# Reading the interface of a minibinder, one variant at a time

Our target is a bacterial SHOCT domain-containing protein.

Here is the target sequence, which may be a single domain of it: MKKIIFLVPAFFFFSACSSMSPIQKESESSSHFDGAVYEGKDFYISDEEIQGERYRIFHQASTGFSGTSGIRRSATKRANDFCRKQAHNKKMLTVSEHTAAPPYIFGNFPRIEIIFVCIDKEETLTAIAVADKYDRLTKIKDLLDSGVLNQKEFEIEKKKILAEK

And here is the 84-residue minibinder we start from: MSKEEKKEIAKIMLIEFLIIMVISFISNVKDHQDNKKDYENNPEYILLDKHGKPMTLEELIEYLLKGYAQYLKKFLQFLEKFLQ

Folding the sequences together gives this model.
């Protein structure tokens, strides 16, 4: 006697088209997460340290099983191509990134929105150094606010960080 | 359809739901590991959390468990109605 267990893997209800938005100026576009339950968080690079027009790109995966890493790479590649069309030596620098909150399942598709600027390739190393300084400055500010450092100690550490190349 | 047939179908649906949730958990952990590698290889490319740093594995698991609990609750409510 043959027992046949039919598991019909009908996942066509989980299929959706992958979508990537046009690249638009941040000032002339709105977030695709507007009204979303999960707001996400930015990695903040000081606006006073990063010059240039800000652009927005959004990308949604076709399934919940593909994750955010693939759509991030694809969106970043598109942003770099956009920057290279402005000038051959330009590349994208991420200002902020928002993603849908995990778990990615049941119609909660991986989604990413990247705000970026186009910078010169040689300026990329300078921007990394500035972002590192910003992180260290933020940490000593937290130590000041918590009372671990006093104002004099904070100013000494701040000057040390700002004097580094 | 009899009560006994509905009960047997509900057991099968629950098993399938749980299997899907396990596969989803593995997929989401793999995605976290892939994102962590991307961050380590590209410092310009950061997966952010509320404080501007990559999630830890513990933070990810907390997000996953909260989300799966909500889906499980909705699924059990559906099964309760199905069995009426």
């Amino acid at each position: 006697m043959k027992k046949i267990i039919f598991l019909v893997p009908a996942f066509f209800f989980f299929s959706a088209c992958s979508s990537m938005s046009p690249i638009q100026k941040e000032s002339e576009s709105s977030s695709h997460f507007d009204g979303a339950v999960y707001e996400g968080k930015d990695f903040y690079i000081s606006d006073e340290e990063i010059q240039g027009e800000r652009y927005r790109i959004f990308h949604q995966a076709s399934t919940g099983f593909s994750g955010t890493s693939g759509i991030r790479r694809s969106a970043t590649k598109r942003a770099n191509d956009f920057c290279r069309k402005q000038a051959h030596n330009k590349k994208m620098l991420t200002v902020s990134e928002h993603t849908a909150a995990p778990p990615y399942i049941f119609g909660n598709f991986p989604r990413i929105e990247i705000i970026f600027v186009c910078i010169d390739k040689e300026e990329t190393l300078t921007a990394i150094a500035v972002a590192d300084k910003y992180d260290r400055l933020t940490k000593i500010k937290d130590l000041l606010d918590s009372g671990v450092l006093n104002q004099k100690e904070f100013e000494i550490e701040k000057k040390k960080i700002l004097a580094e190349k | 359809m009899s009560k006994e047939e509905k009960k047997e179908i509900a057991k099968i649906m629950l098993i399938e739901f749980l299997i899907i949730m396990v596969i989803s958990f593995i997929s989401n952990v793999k995605d976290h590991q892939d994102n962590k590698k991307d961050y380590e290889n590209n410092p310009e490319y950061i997966l952010l959390d509320k404080h501007g740093k990559p999630m830890t594995l513990e933070e990810l698991i907390e997000y996953l468990l909260k989300g799966y609990a909500q889906y499980l609750k909705k699924f059990l409510q559906f099964l309760e109605k199905f069995l009426q």

Every structure we discuss is generated by a model, and every effect on binding is predicted from those structures rather than measured.

## Around the target's proline loop and basic residues

We begin on helix 3 of the binder, with Tyr68 to Trp. The tyrosine rests against Pro103 and Ile105, in a loop of the target. This variant is a far poorer predicted binder than the starting design. It has no reliable placement on the target, so we can only infer that the larger ring fits badly here.

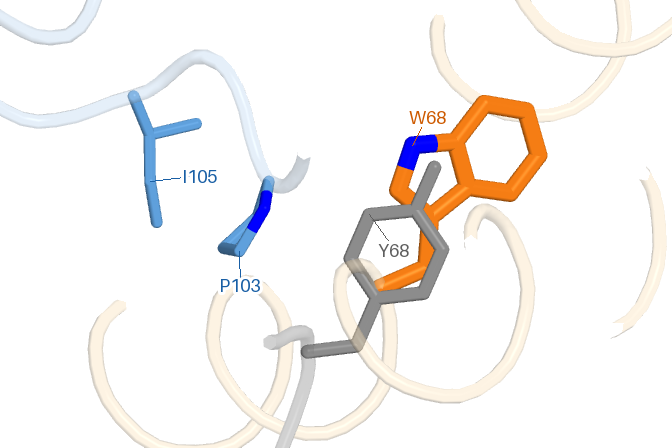
Tyr68 to Trp beside target Pro103 and Ile105, with the old side chain in gray, the new one in orange and target residues in blue. Dashes in these pictures mark polar contacts in a single prediction; the text goes by what most predictions agree on, which may be fewer bonds.

Next come three replacements together: Asp38 to Asn, Glu44 to Asp and Tyr45 to Lys. Asp38, on helix 1, forms a salt bridge with target Arg73. On helix 2, Glu44 pairs with target Lys91 and touches Leu93, while Tyr45 grazes target Arg72, Arg73 and Thr76. The result is a much poorer predicted binder, with no dependable complex to inspect. Removing one acid, shortening another and adding a positive charge may all sit badly with these basic neighbors.

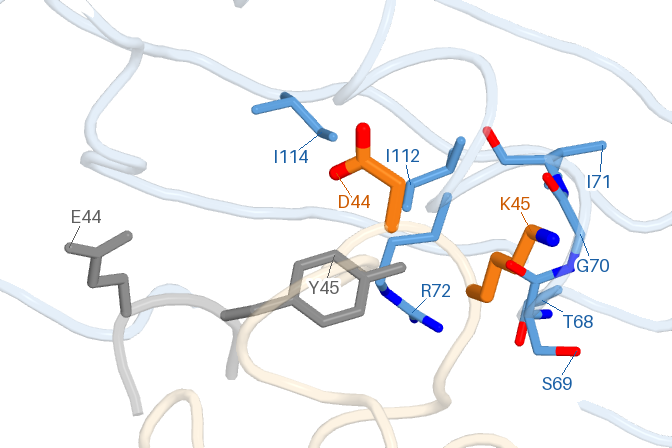
Glu44 to Asp and Tyr45 to Lys, laid onto the earlier pose, with target Thr68 through Arg72, Ile112 and Ile114.

Now take Asn28 to Ala, on helix 1. The asparagine lies against target Pro103 and hydrogen bonds to the backbone of target Tyr104. This replacement alone makes a far poorer predicted binder, and its position on the target becomes uncertain. Alanine's side chain cannot make that hydrogen bond, which suggests that the amide helps fix the helix against the loop.

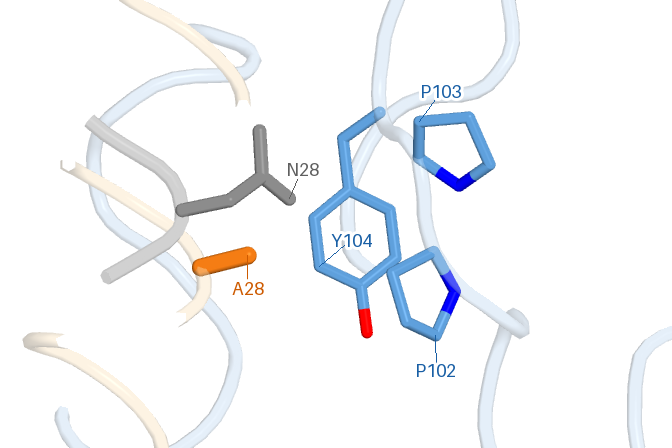
Asn28 to Ala beside target Pro102, Pro103 and Tyr104.

## Helix 1 and the target's Thr68 region

Staying on helix 1, we have Asn28 to Val, Asp31 to Leu and Asn35 to Tyr. We have just met Asn28's partners. Asp31 touches target Gly67 and hydrogen bonds to Thr68 and to the backbone of Thr68 and Ser69. Asn35 hydrogen bonds to target Thr68, Arg72 and the Ser69 backbone. We get a much poorer predicted binder that finds no convincing fit. Hydrophobic and aromatic side chains probably leave polar groups on the target unpaired, though we cannot single out one replacement.

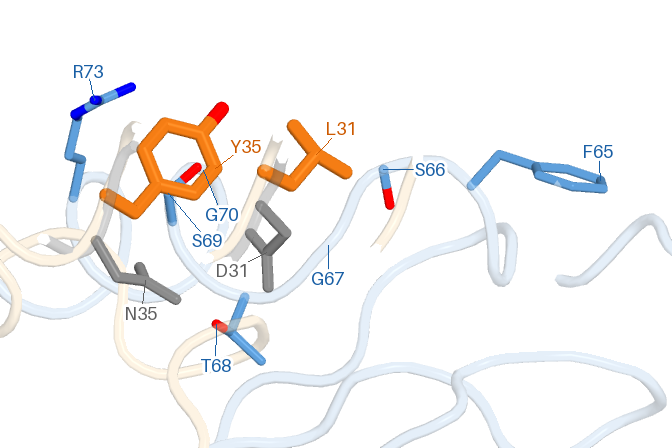
Asp31 to Leu and Asn35 to Tyr, laid onto the earlier pose, with target Phe65 through Gly70 and Arg73.

The following variant combines Ser24 to Ala, Asp31 to Ala and Leu48 to Gln. Ser24 touches target Ile105, Asp31 makes the hydrogen bonds just described, and Leu48, on helix 2, brushes target Phe43. It is a far poorer predicted binder than the start. There are no trustworthy new contacts to read. Losing the polar group at position 31 is a plausible cause, but the other replacements may contribute.

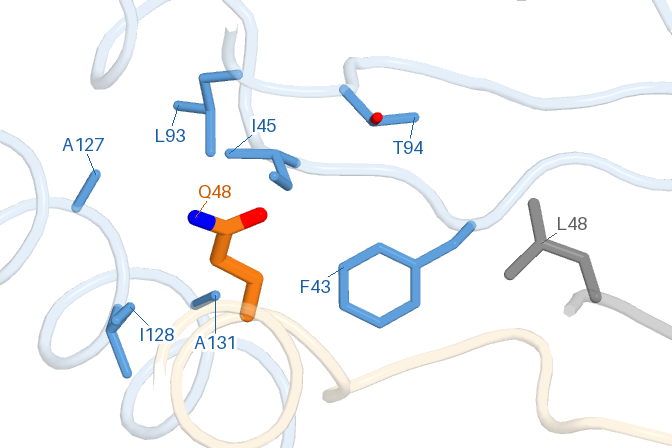
Leu48 to Gln, laid onto the earlier pose, with target residues including Phe43, Ile45, Leu93 and Ile128.

Consider Asp31 to Asn, Tyr39 to Phe and Gly52 to Asn. Asp31 faces target Thr68 and its neighbors, Tyr39 on helix 1 has no consistent partner, and Gly52, in a binder loop, skims target Asp42 and Phe43. This is a better predicted binder, and it becomes the current lead, with all three replacements carried forward.

Asn31 keeps hydrogen bonds to the side chain and backbone of target Thr68 and also touches Tyr104. Phe39 lightly meets target Arg72 and Glu97, and Asn52 settles against target Tyr44. Elsewhere, binder Asn28 gains packing against target Tyr104 and binder Asp38 gains a salt bridge to target Arg72, while binder Ser27 and Asn35 lose hydrogen bonds to target Phe65 and Thr68, respectively. An amide of nearly the same size seems to preserve the job of position 31, but the credit belongs to the set.

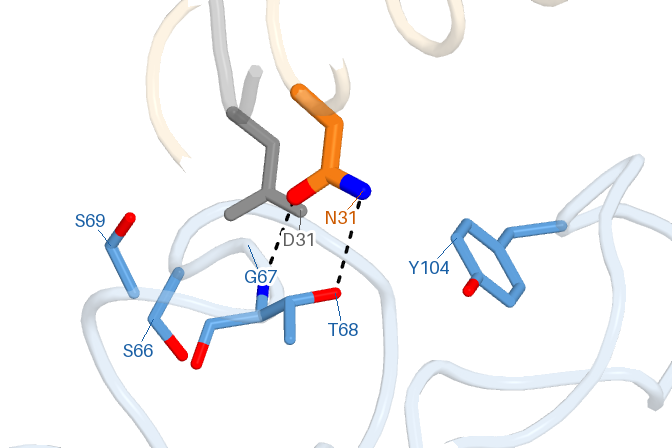
Asp31 to Asn beside target Ser66 through Ser69 and Tyr104.

From this lead, we make Asn31 to Tyr, replacing the side chain that bonds to target Thr68 and touches Tyr104. Out comes a far poorer predicted binder, with no well-defined bound arrangement. The ring is probably too large to put its hydroxyl where the amide sits. A need for a short polar group would also fit the leucine and alanine variants.

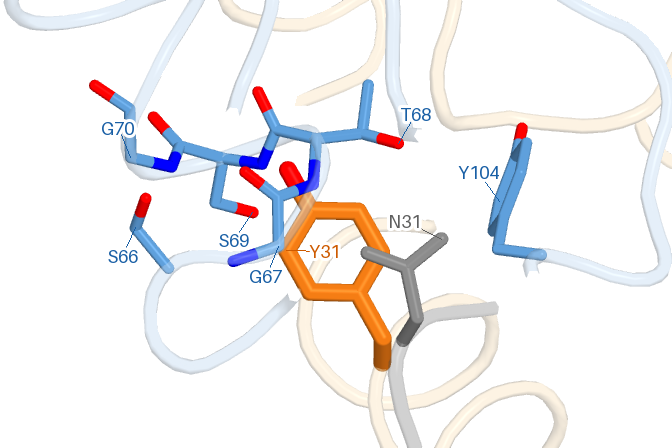
Asn31 to Tyr, laid onto the earlier pose, with target Ser66 through Gly70 and Tyr104.

One turn along is Asp34 to Pro. Asp34 uses its backbone to hydrogen bond with target Ser69. Against the current lead, the variant is a much poorer predicted binder. Pro34 makes no lasting contact, binder Asn31 loses its bonds to target Thr68, and binder Ile20 leaves target Phe106. Binder Ser27 and Asn31 now bond to the backbone of target Phe65. Proline lacks the backbone NH that a helix relies on, so it likely distorts this stretch.

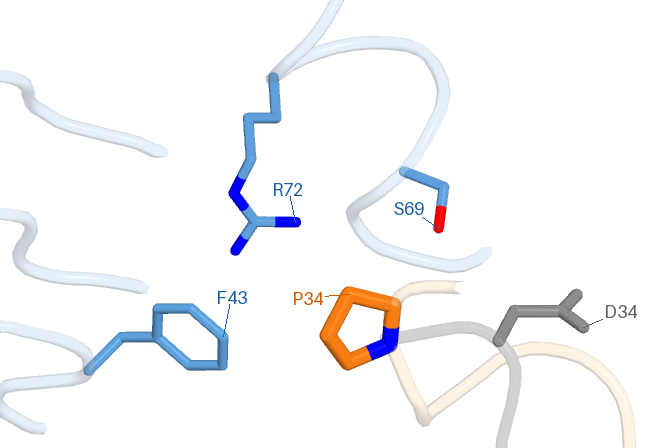
Asp34 to Pro with target Phe43, Ser69 and Arg72.

## The target's Pro102 to Phe106 loop and Phe43 strand

Here we have Glu16 to Asp, Ser24 to Glu and Tyr63 to Ile. On helix 1, Glu16 touches target Phe6 and Ser24 touches target Ile105. On helix 3, Tyr63 covers target Ala101 and Pro102. Together they give a far poorer predicted binder, which cannot be placed with confidence. A charge beside a hydrophobic residue could be costly, as could losing the aromatic ring, and this variant does not separate them.

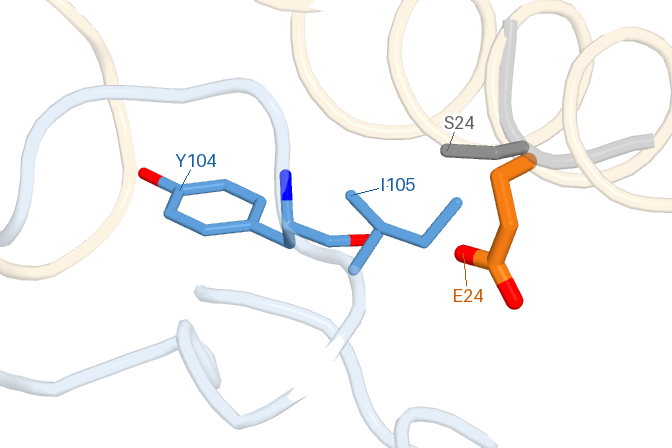
Ser24 to Glu, laid onto the earlier pose, with target Tyr104 and Ile105.

What about Ser24 to Arg, Leu60 to Tyr and Leu64 to Tyr? Ser24 sits by target Ile105. On helix 3, Leu60 just reaches target Pro102, and Leu64 lies against both Pro102 and Pro103. This one is a poorer predicted binder than the current lead.

Arg24 keeps the Ile105 contact and bonds to the backbone of target Tyr104. Tyr60 rests on target Pro102, but Tyr64 only grazes the prolines. Binder Ile20 and Tyr68 lose target Phe106 and Ile105, respectively. Although some contacts appear elsewhere, the larger side chains may loosen the fit around this loop.

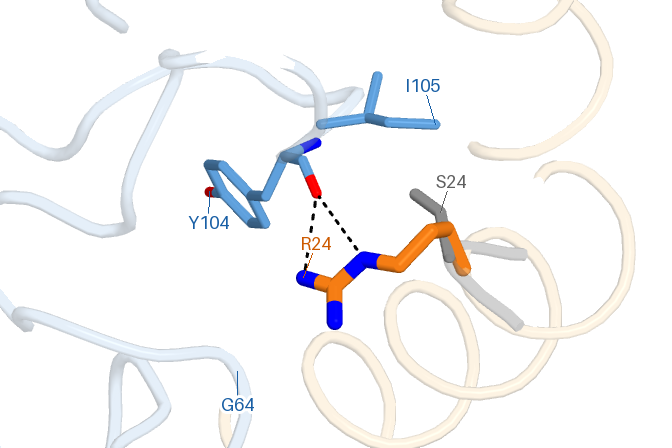
Ser24 to Arg beside target Gly64, Tyr104 and Ile105.

We move to Phe39 to His, where the phenylalanine makes only glancing contact with target Arg72 and Glu97. As a predicted binder, the variant is about equal to the current lead, so Phe39 stays. His39 leans on target Phe43 and hydrogen bonds to Glu97. Perhaps the cost of taking a polar ring out of water offsets those new contacts.

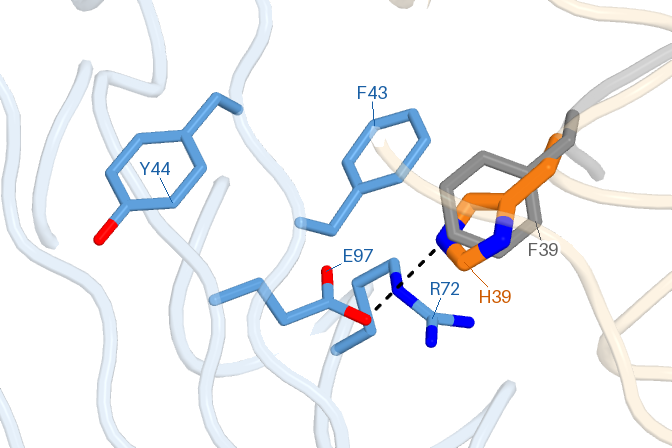
Phe39 to His with target Phe43, Tyr44, Arg72 and Glu97.

Now combine Pro54 to Val, Leu64 to Lys and Tyr68 to Ala. Pro54, in the binder's loop, has no regular partner. Leu64 contacts target Pro102 and Pro103, and Tyr68 contacts target Pro103 and Ile105. The outcome is a much poorer predicted binder whose placement is unresolved. Helix 3 probably loses hydrophobic cover for the target loop, although a more flexible binder loop could matter too.

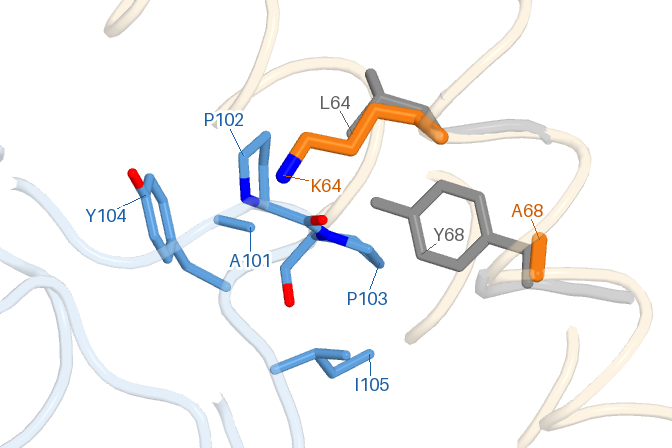
Leu64 to Lys and Tyr68 to Ala, laid onto the earlier pose, with target Ala101 through Ile105.

Ser24 to Met changes the small neighbor of target Ile105 on its own. It yields a poorer predicted binder. Methionine reaches target Phe14, Gly64 and Phe65 as well as Ile105, yet binder Ile20 and Met21 both lose target Phe106, and binder Asn28 loses its packing against target Pro103. The longer side chain appears to win its contacts at its neighbors' expense.

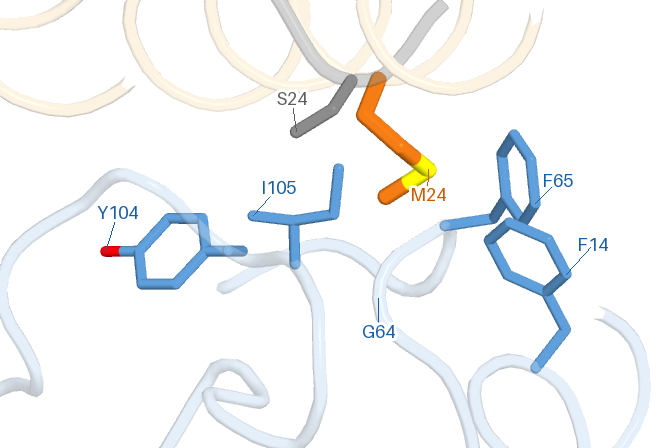
Ser24 to Met with target Phe14, Gly64, Phe65, Tyr104 and Ile105.

## The early turns of helix 1

Lys11 to Glu reverses a charge on helix 1, where the lysine has no persistent contact with the target. The variant is a better predicted binder, and we carry Glu11 forward in the current lead.

The glutamate has no persistent contact either. Elsewhere, binder Asn35 and Tyr45 gain target Phe43, and binder Glu44 gains target Leu125. Binder Asp49 loses a backbone hydrogen bond with target Ile45, and binder Asn52 leaves target Tyr44. These contacts do not explain the gain directly; longer-range electrostatics or an effect within the binder is possible.

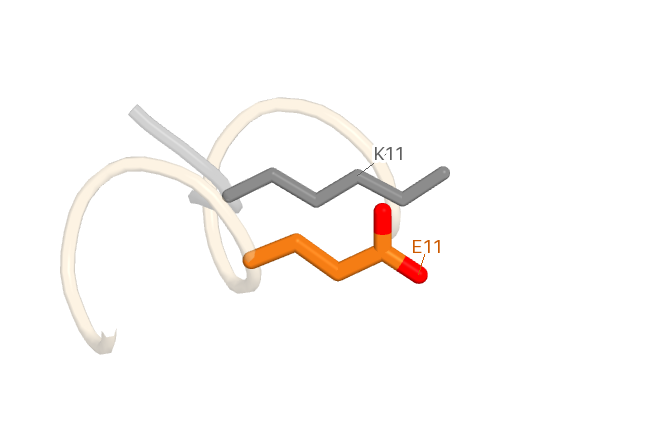
Lys11 to Glu, with no target residue close enough to be drawn.

Nearby, Glu16 to Arg reverses a charge the other way. In the current lead, Glu16 lies against target Ile5. This time we have a far poorer predicted binder. Arg16 holds no stable contact, binder Leu47 loses target Asp132, and binder Asp49 loses target Ile45, though binder Leu48 gains target Leu93. Added positive charge may be unfavorable here, which would agree with position 11, but the link to those distant changes is unclear.

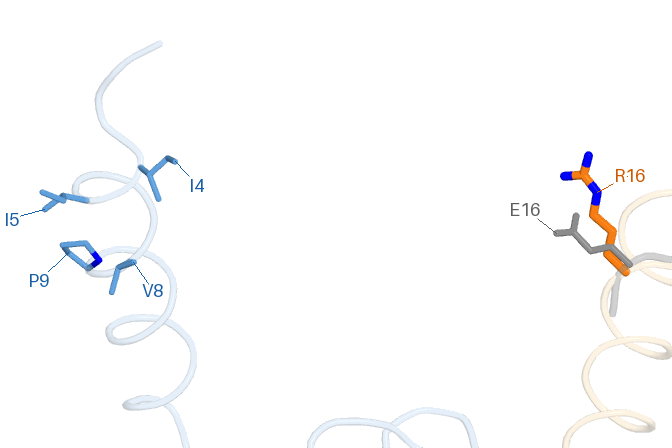
Glu16 to Arg with target Ile4, Ile5, Val8 and Pro9.

## Helix 3 and the target's prolines

Back on helix 3, we make Leu64 to Trp. In the current lead, the leucine rests on target Pro103. The replacement gives a much poorer predicted binder. Trp64 touches both target Pro102 and Pro103, but the binder shifts. Helix 1 gains hydrogen bonds to the target backbone, while binder Asn35 loses target Phe43 and binder Glu44 loses target Leu125 and its salt bridge to Lys121. The bulky ring probably fits only by displacing other parts of the interface.

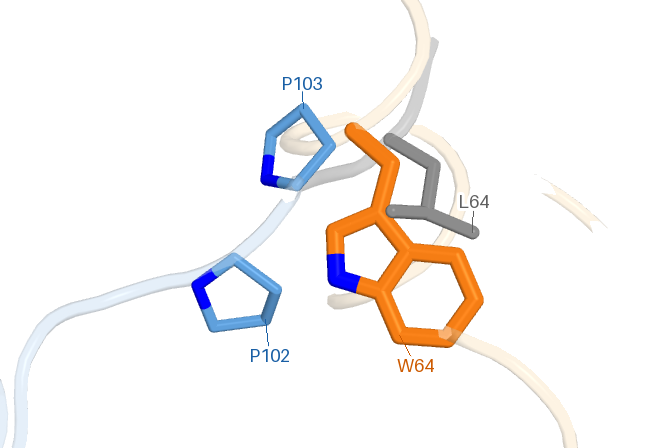
Leu64 to Trp beside target Pro102 and Pro103.

## The whole interface

The best design carries Lys11 to Glu, Asp31 to Asn, Tyr39 to Phe and Gly52 to Asn. It is a far better predicted binder than the start, and its interface is modelled with confidence.

Its sequence is: MSKEEKKEIAEIMLIEFLIIMVISFISNVKNHQDNKKDFENNPEYILLDKHNKPMTLEELIEYLLKGYAQYLKKFLQFLEKFLQ

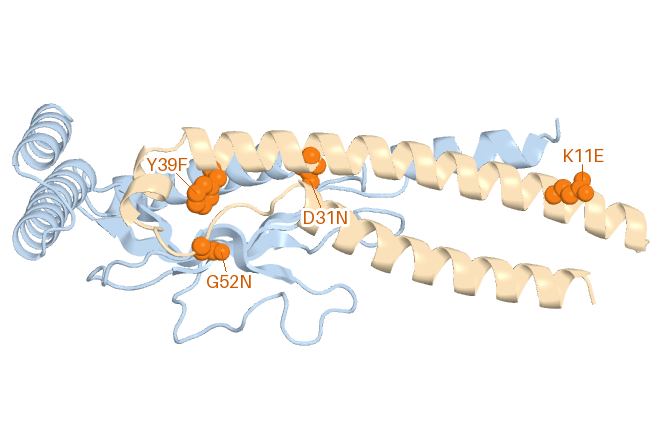
The final complex, with the target in pale blue, the binder in pale orange and side chains that differ from the start as orange spheres.

So what does this target want? Around its Ala101 to Phe106 loop, the predictions favor closely fitted hydrophobic and aromatic side chains: binder Ile20, Met21, Leu60, Tyr63, Leu64, Tyr68 and Tyr71, with a small serine at 24. Along helix 1, they favor short hydrogen-bonding groups, with Asn28 meeting the backbone of target Tyr104 and Asn31 meeting target Thr68. Binder Asn35 and Asp38 continue that polar face toward target Arg72.

Beyond these, binder Phe39 and Tyr45 cover target Phe43 and Tyr44, and histidine does about as well at 39. Binder Leu47 and Leu48 meet the target helix around Ile128, and binder Glu44 pairs with target Lys121, though no single replacement tests these three. At binder positions 11 and 16, glutamate is favored over the basic residues compared with it.

The predictions argue against extra bulk at binder positions 24, 31, 64 and 68, against removing the amide at 28, and against proline at 34. They favor side chains that leave their neighbors' fit intact, even over larger ones that touch more of the target.